Designing a minibinder against para-aminobenzoate synthase component II

Our target is the glutamine amidotransferase component II of para-aminobenzoate synthase, from Bacilli. The site is a patch of strands and loops where valines, prolines and a methionine lie beside polar and charged groups. Every structure here is computed, and every effect on binding is a prediction rather than a measurement.

Here is the target: MLLLIDHHDSFTYNLYQYFLELHADVEVVFSENLSELAHFDYDAIVLSPGPGKPTDYPETLHFLKHFFDKKPILGICLGHQMLATFFGARVVPAPEIVHGKTSTIICQKSLLFHGLNQTFDVVRYHSLAVTSVVPPLVETAVTKDGVLMAMEHMSLPIYSVQFHPEGILSEHGHAILKNFLEVTYGKSVAL

And here is the starting binder: MKKLTKEEVVEIFKRYYNQAKSREGKNYEEFLKDLDKIKELAKKYSNVSEEVLEEAVKEFKEEVQ

Co-folded model of the target and the binder:
């Protein structure tokens, strides 16, 4: 079962539906309710998109402190920025504010992008971006003009994307999420 | 925790250099000043031995400049 931490994102339903279509069991919990979990028995953690900035969600950042080295993690948009903040990278205003436009990304080798073309189009909804990463974070995708679009931890199964794989205009959205499920469960997941 | 090979560490260092050059406007000499800090952070957060890190730094310097 996946724990999907919801940061009050208007489209958390789309992300949840993509995982259901991939036959994953998902429990959705609001960030502010994380302290109320009776026990933690999840296979992986997914950090949703959401409004604002990483420091607006101290409960999620506190939760990461206890679990970042226990389970696979996928961060999406705000969740990507939360992982950046958690590991000491800086989140700053993006060079351009983007609302529902596609960009071509150029990918590096990553299990998250396994079996995908090196370049493809993704949809973006963000005003903040991660400027640069340092260890333990490694860049895994950028736009043609150099905006960081994906990163991973150099040794833990922690991945994130600035773009929205759950957005209908993103190429390979289901395949990216399937690759994360394969990392989590150690086997091929049928579509 | 994944153990990184020397080859993987060299590739990671190349990614940090490309980031420094394209996004931070740093030349190779300026990046080399950062590389000692990057090596120390990698040692802290990974299972990579000091010997593998030193070999990777040497190979990076040979391949890039």
């Amino acid at each position: 079962m996946l724990l999907l931490i919801d940061h009050h994102d208007s489209f958390t339903y789309n992300l949840y539906q993509y995982f259901l279509e991939l036959h994953a069991d998902v429990e959705v919990v609001f960030s502010e309710n994380l302290s109320e979990l009776a026990h933690f028995d999840y296979d992986a953690i997914v950090l949703s998109p959401g409004p604002g900035k990483p420091t607006d969600y101290p409960e999620t950042l506190h939760f990461l402190k206890h679990f970042f080295d226990k389970k696979p993690i996928l961060g999406i948009c705000l969740g990507h920025q939360m992982l950046a903040t958690f590991f000491g990278a800086r989140v700053v205003p993006a060079p351009e504010i983007v609302h529902g436009k596609t960009s071509t990304i150029i990918c590096q080798k990553s299990l998250l992008f396994h079996g995908l073309n090196q370049t493809f189009d993704v949809v973006r909804y963000h005003s903040l971006a991660v400027t640069s990463v340092v260890p333990p974070l490694v860049e895994t995708a950028v736009t043609k003009d150099g905006v960081l679009m994906a990163m991973e931890h150099m040794s833990l199964p922690i991945y994130s994307v600035q773009f929205h794989p759950e957005g209908i205009l993103s190429e390979h959205g289901h395949a990216i999420l399937k690759n994360f499920l394969e990392v989590t469960y150690g086997k091929s997941v049928a579509l | 925790m994944k153990k990184l090979t020397k080859e993987e560490v060299v590739e990671i260092f190349k990614r940090y250099y490309n980031q420094a050059k394209s996004r931070e406007g740093k030349n190779y000499e300026e990046f080399l000043k950062d590389l000692d800090k990057i090596k120390e952070l990698a040692k802290k957060y990974s299972n990579v031995s000091e010997e593998v890190l030193e070999e990777a730094v040497k190979e990076f310097k040979e391949e890039v400049q």

The binder has 65 residues, and every target residue we meet is numbered higher than that, so the number tells you the chain. At the start, the binder's first helix lies along the target from Ser132 to Glu139, while its second rests against Pro135, Pro136 and Met154. At each step, a script applies one or more mutations to the best design so far, which we call the template.

1. We begin with threonine 5 to serine, glutamate 11 to phenylalanine and leucine 41 to tyrosine. For this variant, the predicted affinity improves. On the first helix, Glu11 only grazes the target's Gln108, whereas Phe11 lies against Lys109. On the second, Tyr41 keeps the leucine's contact with Pro135 and trades Val134 for Pro136 and Met154, nonpolar surfaces that plausibly suit a ring. Loop position 5 has no lasting contact either way. The binder also shifts, giving its Arg15 a salt bridge to Glu152 and costing its Lys2 a backbone hydrogen bond to Ser155. We cannot apportion the credit, and all three mutations enter the template.

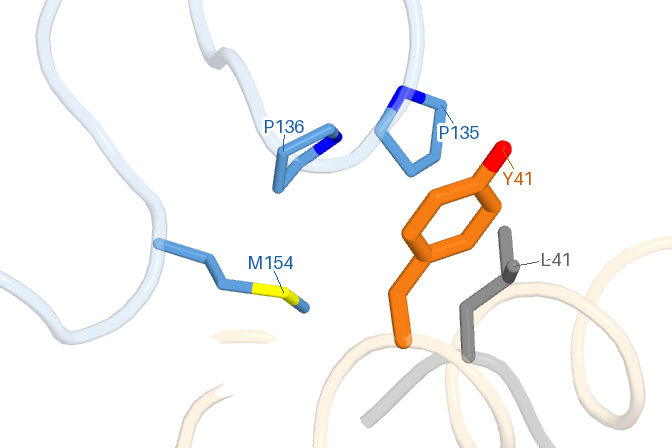
Leucine 41 to tyrosine, with the old binder laid onto the new pose: the old side chain is gray, the new one orange, and the target's Pro135, Pro136 and Met154 blue. In every panel, a dashed line is a polar contact in that particular model; the discussion ignores those that don't recur across predictions.

2. Next come phenylalanine 11 to glutamine, arginine 23 to leucine and tyrosine 45 to tryptophan. Computationally, this binder compares very unfavorably with the template, which we keep. The variant cannot be placed reliably, so we reason from the old contacts. Arg23, on the first helix, forms a salt bridge with the target's Glu139 and a hydrogen bond to the Gly146 backbone. A leucine side chain can do neither, though the other mutations may also contribute.

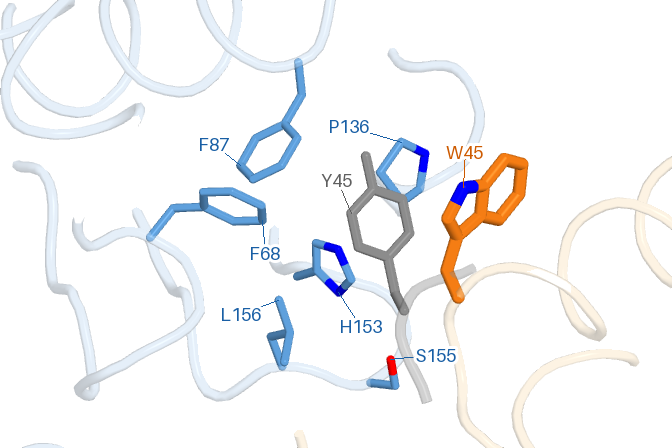
Tyrosine 45 to tryptophan, laid onto the earlier pose near the target's Phe68, Pro136 and His153.

3. We try isoleucine 12 to threonine, alanine 42 to glycine and tyrosine 45 to phenylalanine. By the model's reckoning, this is a far weaker binder, and we set it aside. Its position on the target is uncertain. In the template, Ile12 leans on the target's Met154 and Ala42 brushes it. Threonine brings polarity to that nonpolar spot, glycine can loosen a helix, and phenylalanine lacks the tyrosine hydroxyl; any of these could matter.

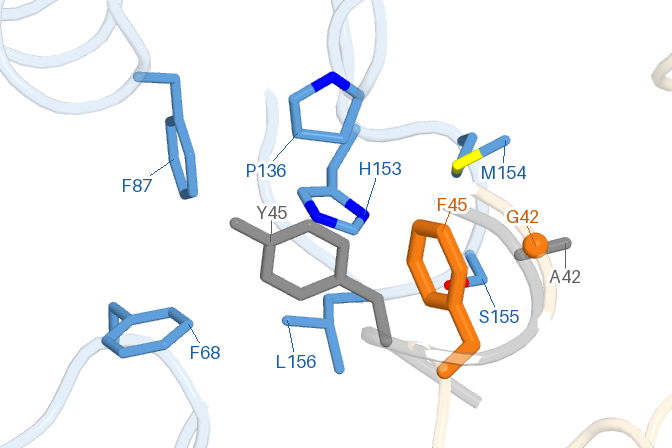
Tyrosine 45 to phenylalanine and alanine 42 to glycine, laid onto the earlier pose by the target's Pro136, His153 and Met154.

4. Now we change tyrosine 45 to methionine alone. The predicted affinity declines sharply, so the tyrosine stays. From the second helix, Tyr45 touches the target's Phe68, Pro136 and His153 and has a backbone hydrogen bond with Ser155. With methionine, no dependable arrangement emerges, suggesting that a flexible chain is a poor substitute for a broad, rigid ring here.

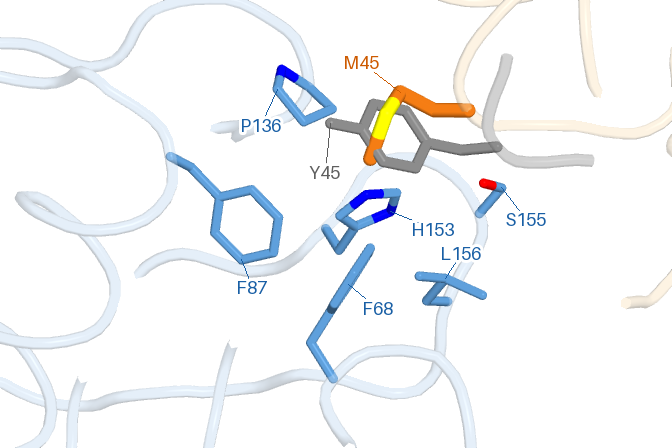
Tyrosine 45 to methionine, among the target's Phe68, Phe87, Pro136 and His153.

5. This step takes serine 46 to threonine, in the loop after the second helix. In the computation, the variant binds much less favorably, and we keep serine. Either residue only skims the target's Ser155. Elsewhere, the binder's Leu4 loses Ser155 and its Tyr45 loses Phe68. The branched side chain may disturb the loop, but the contacts hardly explain so large an effect.

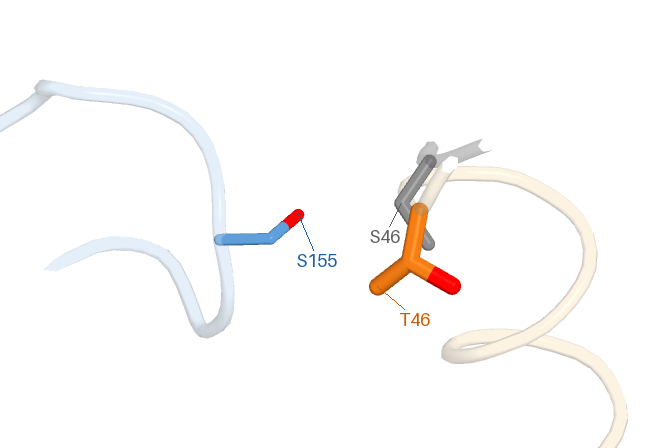
Serine 46 to threonine, beside the target's Ser155.

6. Here we combine serine 22 to arginine, lysine 39 to methionine and alanine 42 to leucine. The model rates this a stronger binder than the template. On the first helix, Ser22 scarcely reaches the target's Glu139, but the long, positive Arg22 forms a salt bridge with it and a hydrogen bond with Gln108. On the second, Leu42 settles against Met154, which alanine merely brushes. Position 39 makes no stable contact before or after. The gain comes even though Tyr45 lets go of Phe68, Pro136 and His153, and we carry all three mutations forward.

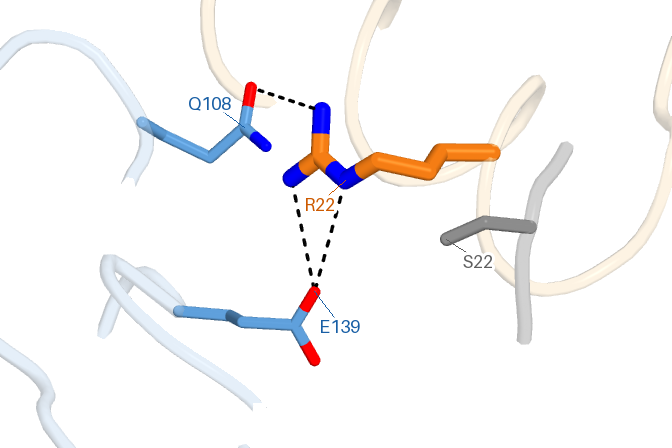
Serine 22 to arginine, with the target's Gln108 and Glu139.

7. Consider arginine 15 to lysine, on the first helix. The computed affinity declines, and the template stands. Lysine preserves the salt bridge to the target's Glu152 and the contact with Val138, but loses the hydrogen bond to the Lys109 backbone and the close fit against Glu152. Charge is apparently only part of the job: arginine's broad tip can serve several partners at once.

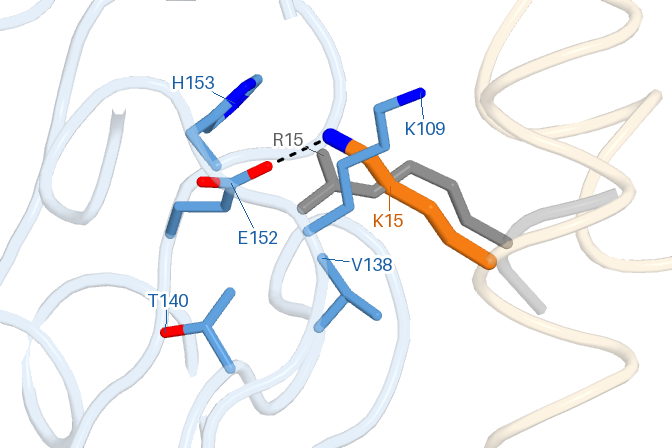
Arginine 15 to lysine, near the target's Lys109, Val138 and Glu152.

8. We return leucine 42 to alanine. Computationally, this binds far less favorably than the template, so leucine remains. Contact with the target's Met154 dwindles, and the binder's Arg22 loses Gln108, although Tyr45 gains a backbone hydrogen bond with Ser155. This isolates one mutation from step 6, and suggests that leucine's nonpolar bulk helps seat the second helix.

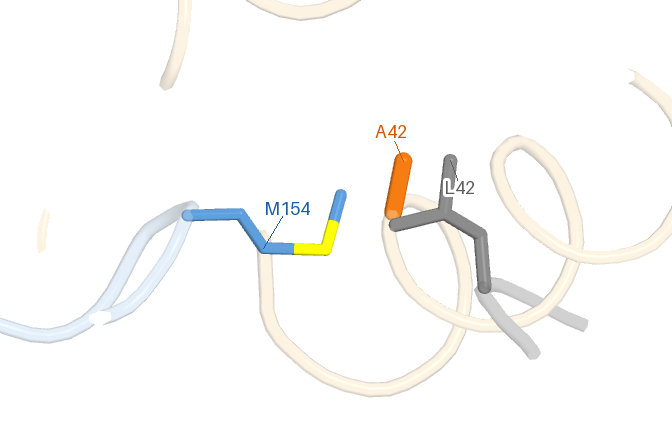
Leucine 42 to alanine, next to the target's Met154.

9. Now take leucine 4 to isoleucine, arginine 15 to tyrosine and tyrosine 16 to leucine. The model judges the variant much weaker, and we discard it. It has no trustworthy placement. In the template, Leu4 touches the target's Ser155, while Tyr16 spans Pro135, Leu137, Val138 and Met154 and hydrogen bonds to the backbone of Pro136 and Leu137. Losing that ring and hydroxyl along with the charge of Arg15 is a likely cause, though we cannot separate the effects.

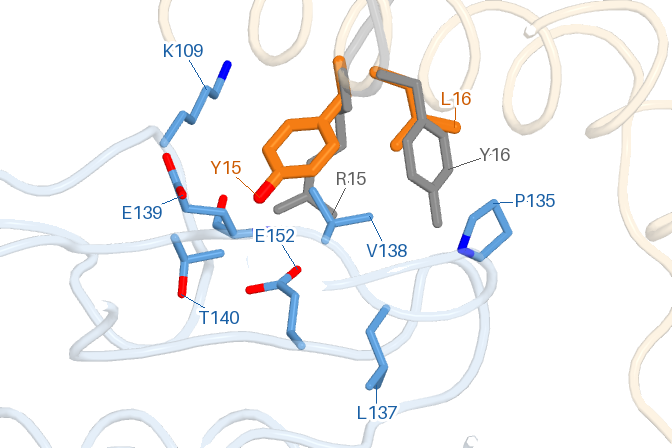
Arginine 15 to tyrosine and tyrosine 16 to leucine, laid onto the earlier pose by the target's Leu137, Val138 and Glu152.

10. We return arginine 22 to serine. The predicted affinity falls steeply, and we retain arginine. Serine is uncharged and probably too short to link the target's Gln108 and Glu139, and the model no longer settles on a binding position. So Arg22, like Leu42, matters individually in this template.

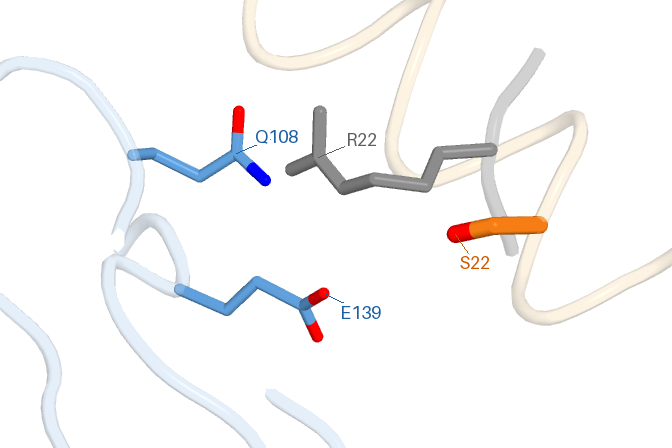
Arginine 22 to serine, facing the target's Gln108 and Glu139.

11. Next is isoleucine 12 to valine, on the first helix. In the computation, this binder compares very favorably with the template, and replaces it. Both side chains rest on the target's Met154. The difference appears on the second helix, where Tyr45 regains Phe68 and Pro136 and adds Phe87. Perhaps trimming one carbon, while staying branched and nonpolar, lets the helices sit more snugly.

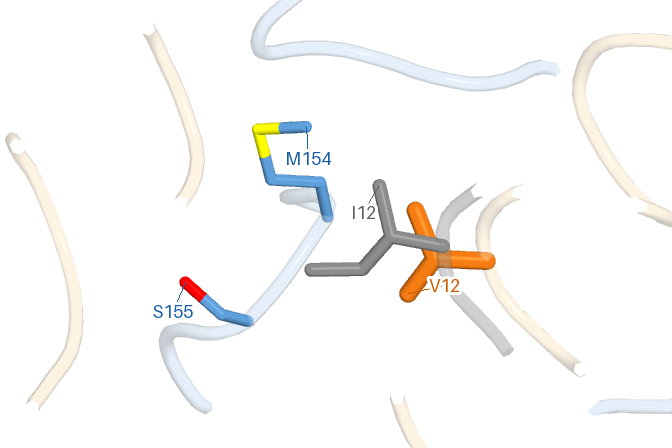
Isoleucine 12 to valine, by the target's Met154 and Ser155.

12. We try phenylalanine 11 to tyrosine, arginine 22 to lysine and tyrosine 45 to proline. By the model's estimate, binding is far weaker, and none is kept. The complex is too uncertain to read new contacts from. Proline tends to break helices and removes the aromatic ring that meets the target's Phe68 and Phe87, while lysine may not reproduce arginine's hold on both Gln108 and Glu139. The new hydroxyl's role is unknown.

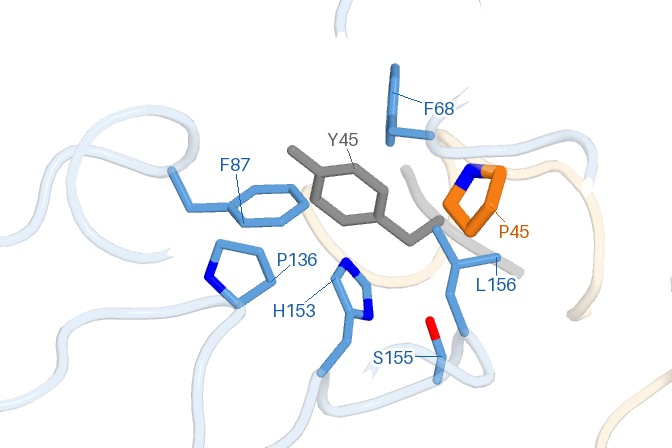
Tyrosine 45 to proline, with the target's Phe68, Phe87, Pro136 and His153.

13. This step brings lysine 3 to glutamate, valine 12 to isoleucine and lysine 44 to leucine. The modelled affinity drops a long way, leaving the template unchanged. Positions 3 and 44 have no persistent target contact in either form. Ile12 still meets Met154, but Tyr45 loses Phe68 and Phe87, and Phe11 loses Leu191. That roughly mirrors step 11, although removing two positive charges and adding a negative one could also count.

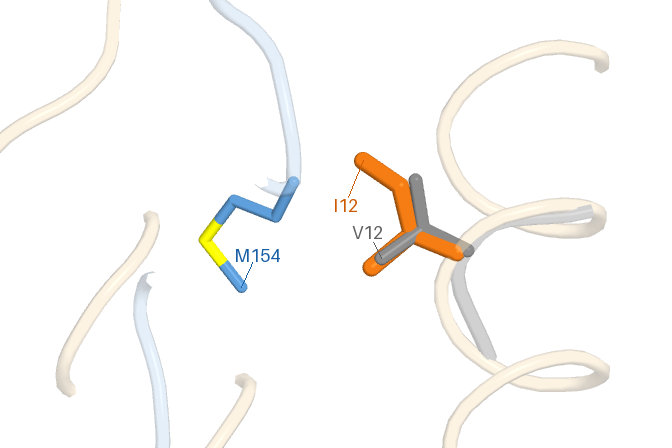
Valine 12 to isoleucine, alongside the target's Met154.

14. Now we have leucine 4 to isoleucine, phenylalanine 11 to glutamate and valine 12 to alanine. Computationally, binding is much less favorable, and we keep the template. Ile4 adds the target's Met154 to its Ser155 contact, and Ala12 still touches Met154. Glu11, however, gives up Lys109 and Leu191 for a faint touch on Gln108. The binder shifts, bringing Gln19 onto Ser132 and Ile38 onto Pro135, while Arg15 loses Val138 and its salt bridge to Glu152. The new contacts seemingly cannot repay those losses.

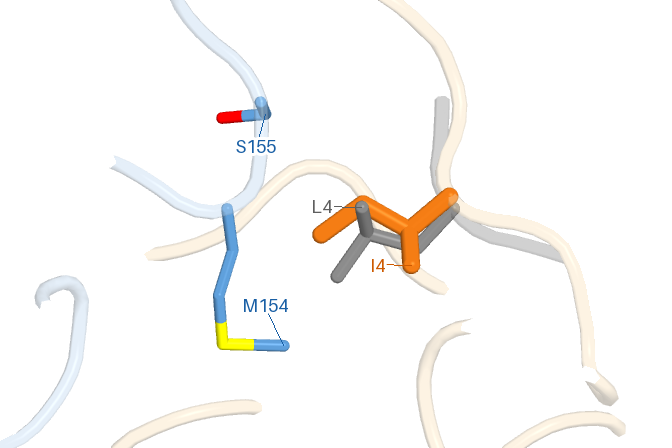
Leucine 4 to isoleucine near the target's Met154 and Ser155, with the old binder laid onto the new pose.

15. We test tyrosine 45 to tryptophan by itself. The model reckons this a weaker binder, so Tyr45 stays. Tryptophan keeps the target's Phe68, Phe87, Pro136 and His153, and even adds a backbone hydrogen bond with Ser155. The contacts do not explain the decline; possibly the larger ring fits less comfortably.

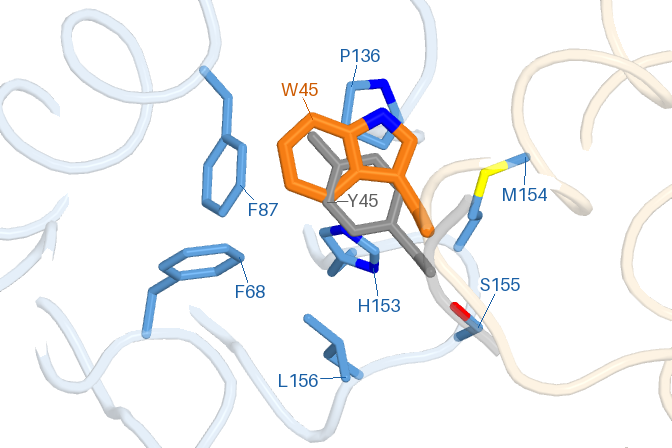
Tyrosine 45 to tryptophan, amid the target's Phe68, Phe87, Pro136, His153 and Ser155.

16. Next are phenylalanine 11 to leucine, glutamine 19 to asparagine and tyrosine 41 to tryptophan. The expected affinity declines greatly, and we pass over the variant. No convincing complex emerges. In the template, Gln19 on the first helix hydrogen bonds to the target's backbone at Val133 and Glu139, a span asparagine may be too short to cover. Tryptophan might also crowd Pro135 and Pro136, and leucine offers Lys109 and Leu191 less surface.

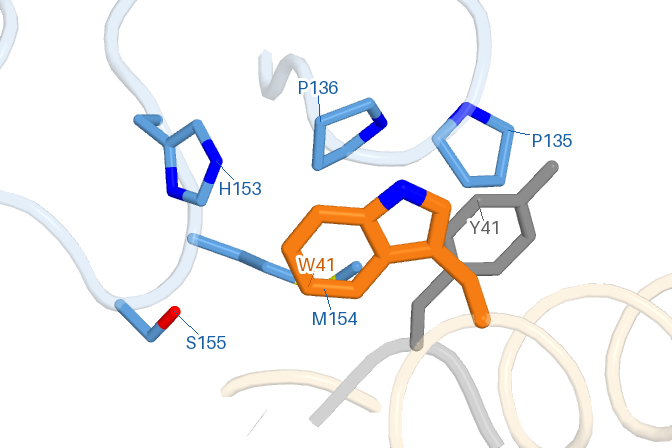
Tyrosine 41 to tryptophan, beside the target's Pro135, Pro136 and Met154.

17. We take phenylalanine 11 to serine, arginine 23 to lysine and leucine 42 to lysine. As computed, this binder compares very poorly with the template, which stays. With its placement in doubt, we can only infer why. Serine removes the ring lying against the target's Lys109 and Leu191, Lys23 may not hold both Glu139 and Gly146, and Lys42 puts a charge where leucine meets the nonpolar Met154.

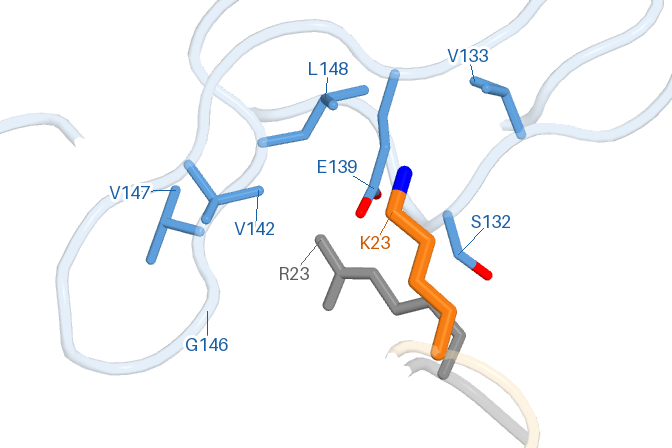
Arginine 23 to lysine, laid onto the earlier pose near the target's Glu139, Val142 and Gly146.

18. Here the mutations are arginine 15 to histidine, tyrosine 16 to isoleucine and leucine 42 to phenylalanine. By the model's reckoning, the variant is far weaker, and we adopt none of them. Its contacts cannot be assigned reliably. Histidine, shorter and mostly neutral, is unlikely to keep the salt bridge to the target's Glu152. Isoleucine lacks the ring and hydroxyl that Tyr16 presents around Leu137, and phenylalanine may be too bulky beside Met154.

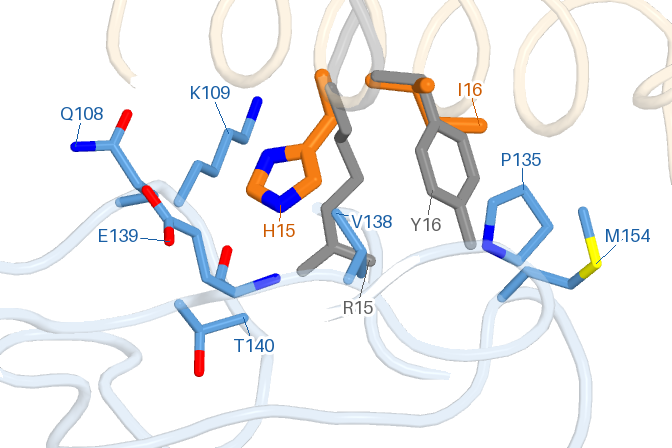
Tyrosine 16 to isoleucine and arginine 15 to histidine, laid onto the earlier pose by the target's Lys109, Pro135 and Val138.

The best design overall is the template from step 11, predicted to bind far better than the start, with a confidently modelled interface. It carries Ser5, Phe11, Val12, Arg22, Met39, Tyr41 and Leu42, although Ser5 and Met39 have no lasting target contact and may simply be passengers.

Its sequence is: MKKLSKEEVVFVFKRYYNQAKRREGKNYEEFLKDLDKIMEYLKKYSNVSEEVLEEAVKEFKEEVQ

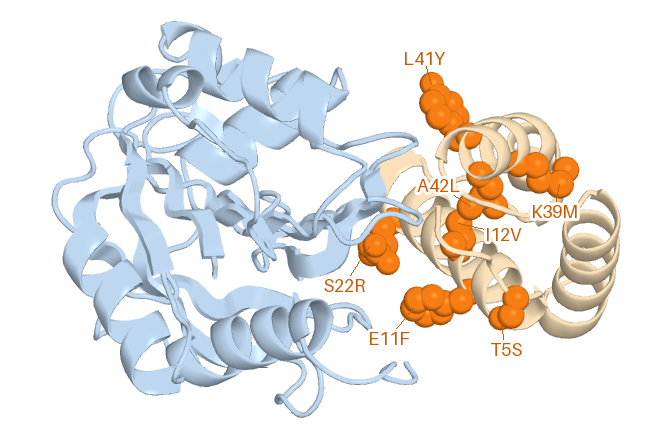
The whole final complex, with the target pale blue, the binder pale orange, and side chains that differ from the start as orange spheres.

So what does this target want? On the nonpolar side of the site, the predictions favor carefully sized side chains around the target's Met154: valine over isoleucine at binder position 12, and leucine over alanine at 42. They favor tyrosine at 45, against Phe68, Phe87, Pro136 and His153, with tryptophan worse and methionine much worse. Tyr16 and Tyr41 cover the target's prolines, and Phe11 covers Lys109 and Leu191, though our evidence for those rings comes only from combined mutations.

On the polar side, the predictions favor long side chains that engage several partners. Single mutations support Arg15, between Glu152 and the Lys109 backbone, and Arg22, between Glu139 and Gln108. Gln19 and Arg23 add hydrogen bonds to the target's backbone, but neither is tested alone.

The predictions argue against lysine at 15, serine at 22 and threonine at 46, and, less directly, against glycine or proline in the second helix and polar side chains facing Met154. What they favor is a closely fitted nonpolar and aromatic patch, bordered by arginines that reach the target's glutamates.